# Designing a minibinder for an HTH asnC-type domain-containing protein

The target is a bacterial HTH asnC-type domain-containing protein.

Target sequence: MLDDIDRHILSLLQENARLSIVDLASQVGLSATPCARRVKLLEERGVIRRHVSLLDATQVGLPVSVFISVTLERQTESTLRCFEEAVSSYPEVMECYLMTGTLDYMLRIVVPDLEAYQHFLLDRLTQIPGVANIQSSFALKQVQYKTALPLMGGASDEH

Starting binder sequence: SDEYDAKEYVISGKIENPDEYLDLLKLVYGAAMASPLVKLESASLRPIGGEAFYEIVAVVRSRRKWEKLKRKAEAIVRRYEQQ

All structures and binding effects here are computed, and only experiments could confirm them.

## Variant 1

Do the binder mutations L22M and L40M increase predicted binding, decrease it, or leave it unchanged?

Result: They decrease it. M22, in the binder's first helix, still meets target L114, E115 and Q118 but loses the backbone hydrogen bond to Q118. M40, in the second strand, still meets target F138. Flexible methionine may fit less snugly than leucine at either site.

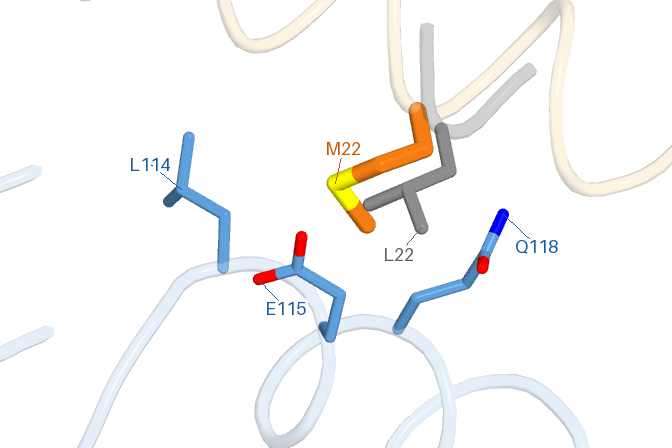
L22M beside target L114, E115 and Q118, with the old side chain gray, the new one orange and target residues blue. In every panel, a dashed line is a polar contact in that particular model; the discussion ignores those that don't recur across predictions.

## Variant 2

If you tried L45V and A52L, what would you expect for predicted binding?

Result: An improvement. V45 keeps its backbone hydrogen bonding with target I134, while its side chain shifts contact from I134 to L121. In the third strand, L52 reaches target T126, where alanine had no stable contact. Valine's preference for strands and leucine's longer reach may both help. This variant becomes the baseline.

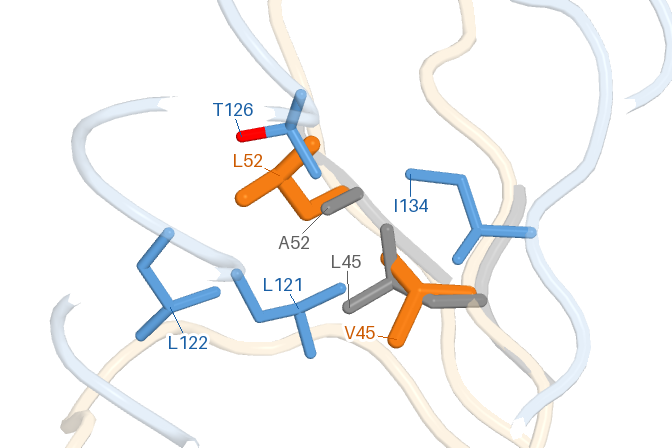
L45V and A52L with target L121, L122, T126 and I134.

## Variant 3

If L22A and K26R were made, would predicted binding suffer?

Result: Yes, severely. L22 rests against target L114, E115 and Q118, whereas alanine only grazes Q118. One helical turn along, R26 preserves lysine's contact with target L114, so the loss of leucine's bulk is the likelier cause.

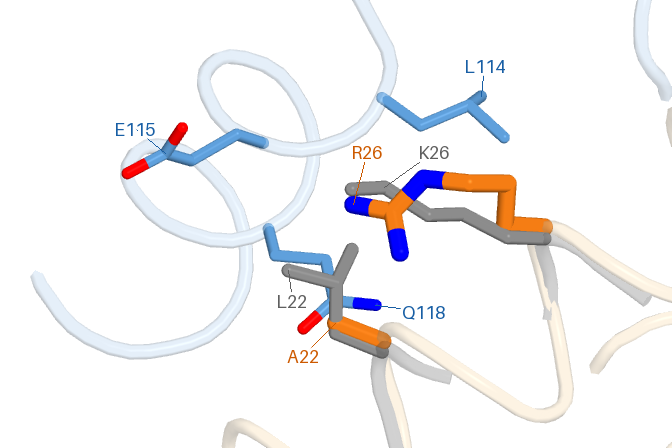
L22A and K26R with target L114, E115 and Q118.

## Variant 4

How would you classify the predicted effect of L22H, K26I and Y29E on binding?

Result: A large decrease. The variant has no reliably modelled binding position, so its contacts are unknown. All three original residues touch target L114, and Y29 also touches F138. Polar histidine and charged glutamate plausibly suit this hydrophobic patch poorly.

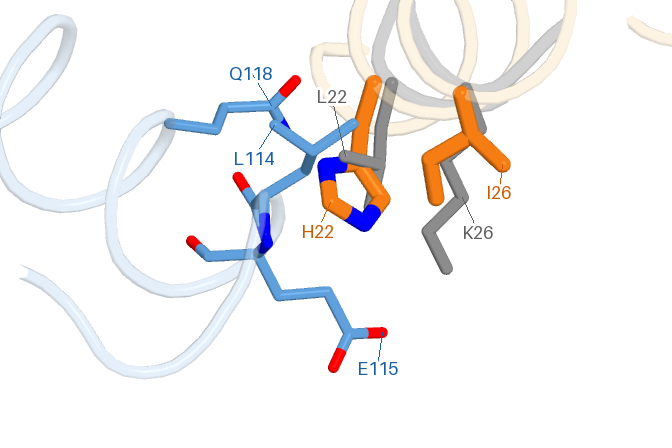
L22H and K26I near target L114, E115 and Q118, with the variant overlaid on the baseline's pose.

## Variant 5

What binding outcome would you predict for A43R and P47D?

Result: A steep decline, again with no dependable placement on the target. In the baseline's second strand, A43 pairs backbones with target S136, and P47 lies against target V131. Arginine could crowd the strand pairing, and aspartate could put a charge against nonpolar surface.

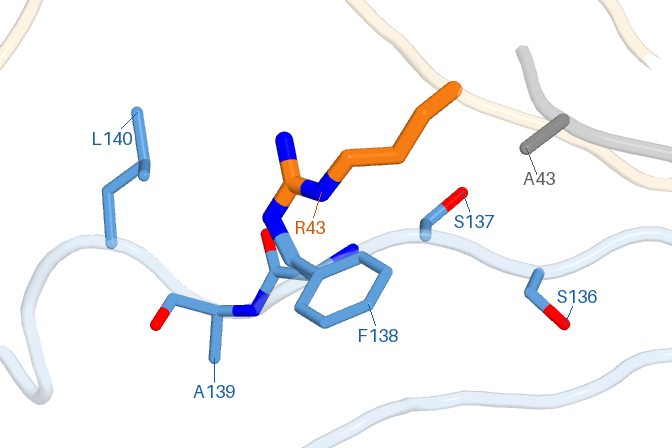
A43R with target S136, S137, F138, A139 and L140.

## Variant 6

Would I15M and L25W hurt predicted binding?

Result: Yes, badly. Position 15, in the first strand, only brushes target L122 either way. In the first helix, W25 keeps target F138 but trades Y117 for L114. Binder L22 also loses its hydrogen bond to target Q118, and binder L40 loses F138, suggesting that the large ring displaces its neighbours.

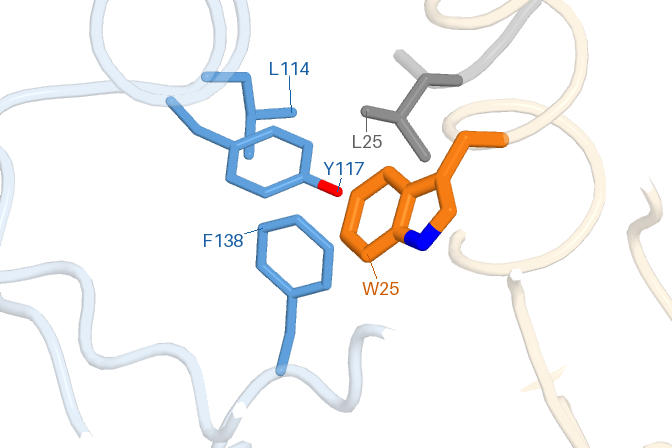
L25W with target L114, Y117 and F138.

## Variant 7

With M33K and R46N, is predicted binding increased, decreased or unchanged?

Result: Essentially unchanged. K33, in the first helix, gives up most of methionine's contact with target L140. In the second strand, N46 hydrogen-bonds to target N133, which arginine simply leans against. The changes may be minor or may cancel, and neither is kept.

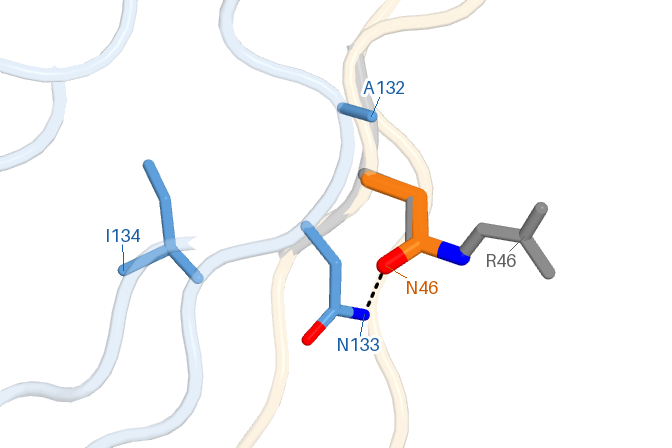
R46N with target A132, N133 and I134.

## Variant 8

If you tried K26I and Y29M, what would you anticipate for modelled binding?

Result: Essentially no change. I26 scarcely reaches target L114, M29 keeps target F138 but loses L114, and binder M33 loses target L140. Methionine's hydrophobic chain may cover F138 well enough. This tolerance points to L22H or Y29E as the likelier trouble in variant 4. The baseline stays.

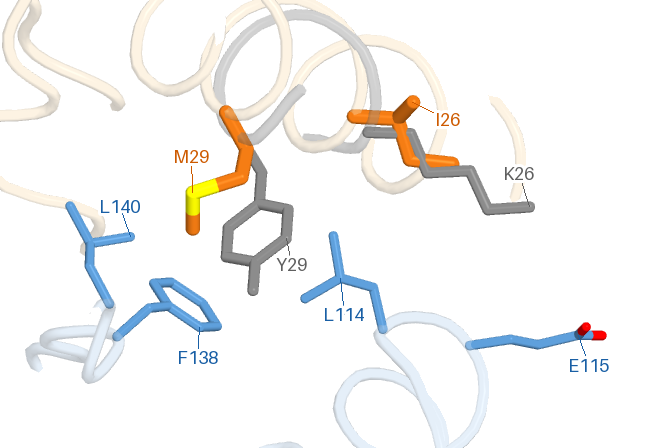
Y29M and K26I with target L114, E115, F138 and L140.

## Variant 9

If M33K and P47I were made, would predicted binding suffer?

Result: No, it would improve. P47 touches only target V131, whereas I47 contacts T126, V131 and A132 and pairs backbones with A132. Unlike proline, isoleucine has a backbone NH available to extend strand pairing. This plausibly outweighs K33's fading contact with target L140 and the packing that binder V45 and R46 lose with target L121 and N133, respectively. Both mutations join the baseline.

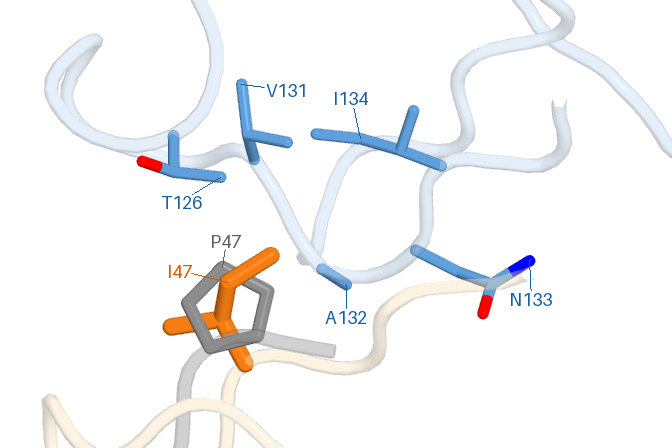
P47I with target T126, V131, A132, N133 and I134.

## Variant 10

Do L40A and R46I raise predicted binding, lower it, or leave it alone?

Result: They lower it. A40 loses leucine's contact with target F138, while position 46 only skims target A132 and N133 before and after. Binder S42 gains contact with target Q135, but apparently too little to make up for uncovering the aromatic ring.

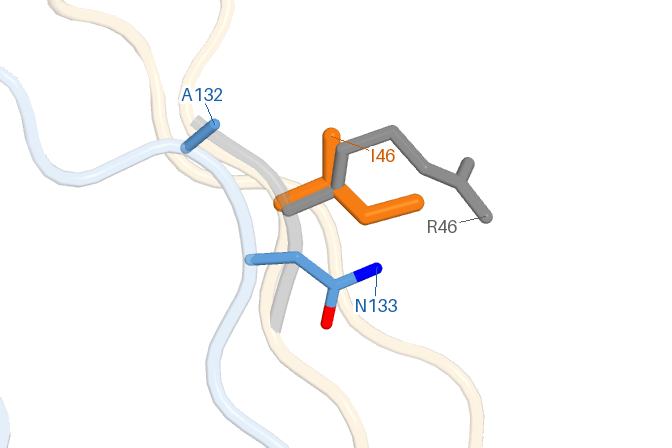
R46I with target A132 and N133.

## Variant 11

What would you expect K26S and Y29E to do to predicted binding?

Result: Weaken it greatly. Both new side chains make only glancing contact with target L114, and position 29 loses target F138. Since I26 and M29 are tolerated together, the likely problem is small or charged polar groups failing to cover this hydrophobic surface.

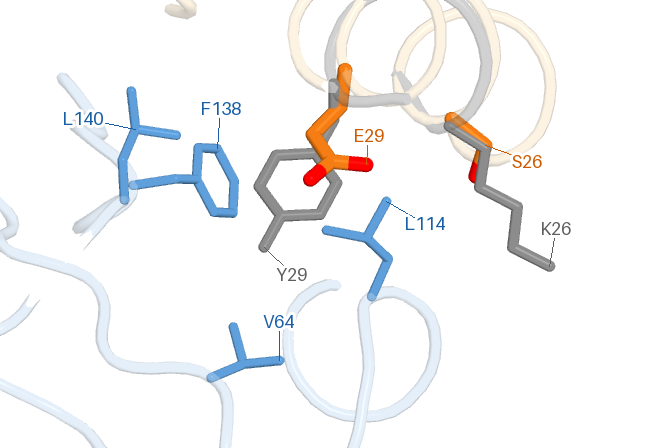
Y29E and K26S with target V64, L114, F138 and L140.

## Variant 12

Would predicted binding suffer from L25Y, A32P and I47M?

Result: Yes, greatly, and no trustworthy bound arrangement emerges. Tyrosine may crowd L25's place against target Y117 and F138. Proline may distort the first helix where A32 grazes target L140, and methionine may fit worse than isoleucine beside target V131. These possibilities cannot be separated.

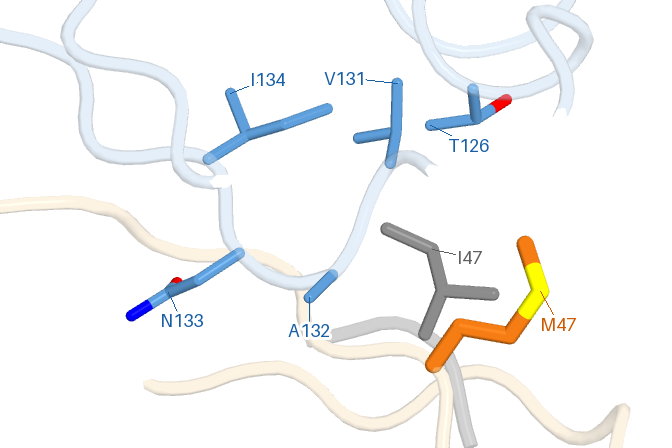
I47M with target T126, V131, A132, N133 and I134.

## Variant 13

How would you classify predicted binding after L25F and S42N?

Result: Decreased. In the second strand, N42 gains a hydrogen bond to target Q135, which serine only brushes. But F25 repeats tryptophan's pattern: it trades target Y117 for L114, binder L22 loses its bond to target Q118, and binder L40 loses target F138. An aromatic ring seems too bulky here.

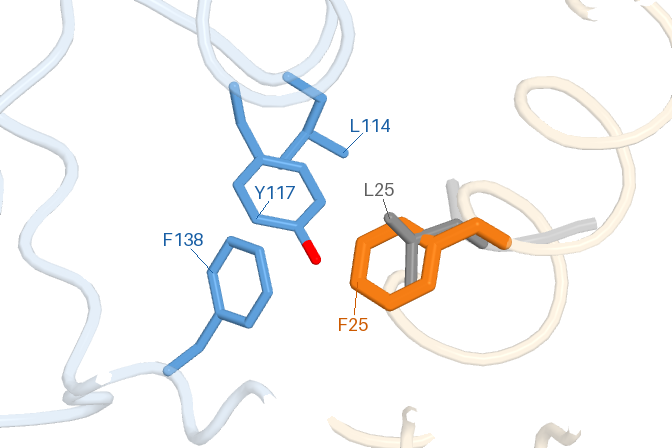
L25F with target L114, Y117 and F138.

## Variant 14

If you tried G13L, Y54F and K70R, what binding outcome would you predict?

Result: An improvement. In the third strand, F54 settles against target L122, where tyrosine had no stable contact, perhaps because dropping the hydroxyl suits a nonpolar neighbour. Positions 13 (first strand) and 70 (second helix) have no lasting target contact before or after, but could act through the fold.

Binder Y21 and S42 gain hydrogen bonds to target Y117 and Q135, respectively, and binder K26 reaches target E115. Meanwhile, binder Y21 loses target L121, L22 loses its bond to Q118, and I47 loses side-chain contact with A132. No single mutation can be credited, and all three enter the baseline.

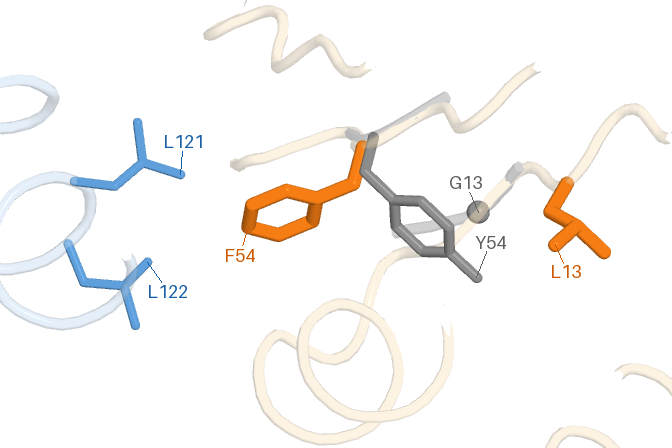
Y54F and G13L with target L121 and L122.

## Variant 15

If L25V and V45Q were made, would predicted binding suffer?

Result: Yes, it would. V25 keeps target F138 but loses L114 and Y117, suggesting that valine is too short. Q45 retains valine's backbone pairing with target I134 and its contacts with L121 and I134, but brings a polar amide to that nonpolar pair. Binder I47 also loses target I134.

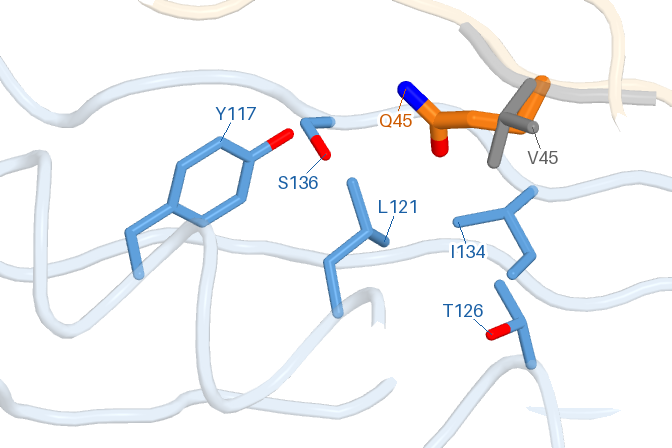
V45Q with target Y117, L121, T126, I134 and S136.

## Variant 16

With A43E and F54L, is predicted binding increased, decreased or unchanged?

Result: Greatly decreased. E43 keeps the backbone pairing with target S136 and adds packing and hydrogen bonds with Y117 and S136, while L54 nearly loses target L122. Binder Y21 regains target L121 but loses its bond to Y117, binder S42 loses its bond to Q135, and binder Y29 loses L140. The new bonds may not repay the cost of burying a charge and losing the aromatic contact.

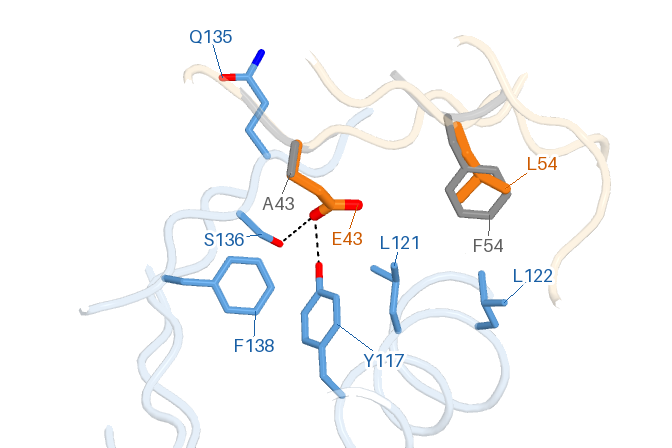
A43E and F54L with target Y117, L121, L122, Q135, S136 and F138.

## What this target wants from a binder

The best design is variant 14, which carries G13L, M33K, L45V, P47I, A52L, Y54F and K70R. Its interface is confidently modelled, and it is predicted to bind far better than the starting design.

Final binder sequence: SDEYDAKEYVISLKIENPDEYLDLLKLVYGAAKASPLVKLESASVRIIGGELFFEIVAVVRSRRKWEKLRRKAEAIVRRYEQQ

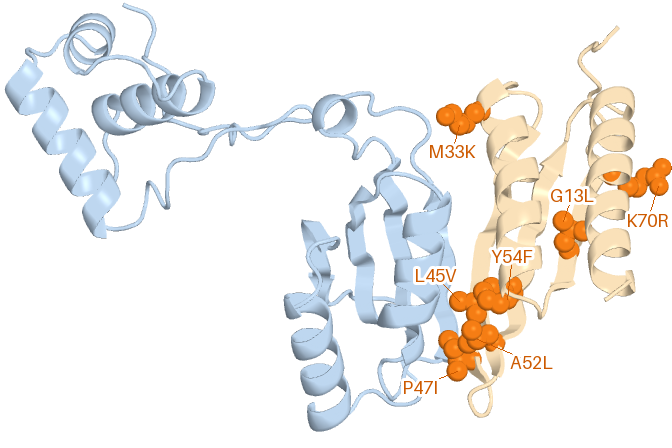
The final complex, with the target pale blue, the binder pale orange and side chains that differ from the start shown as orange spheres.

The predictions favor a binder helix covering target L114, Y117, Q118 and F138. Leucine suits binder positions 22 and 25, and a large, mostly nonpolar side chain suits 29. Binder P18 and Y21 add hydrogen bonds to target Q118 and Y117, and K26 forms a salt bridge with target E115.

They also favor a strand paired with target A132, I134 and S136 through binder I47, V45 and A43, with branched hydrophobic residues at 45 and 47 and a small one at 43. Nearby, leucine at 40, leucine at 52 and phenylalanine at 54 cover target F138, T126 and L122, respectively. Binder positions 33 and 46 appear more forgiving.

Because mutations were tested in groups, individual preferences remain inferences. The predictions argue against aromatic rings at binder position 25, shrinking 22, 25, 40 or 54, a polar side chain at 45, and charge at 29, 43 or 47.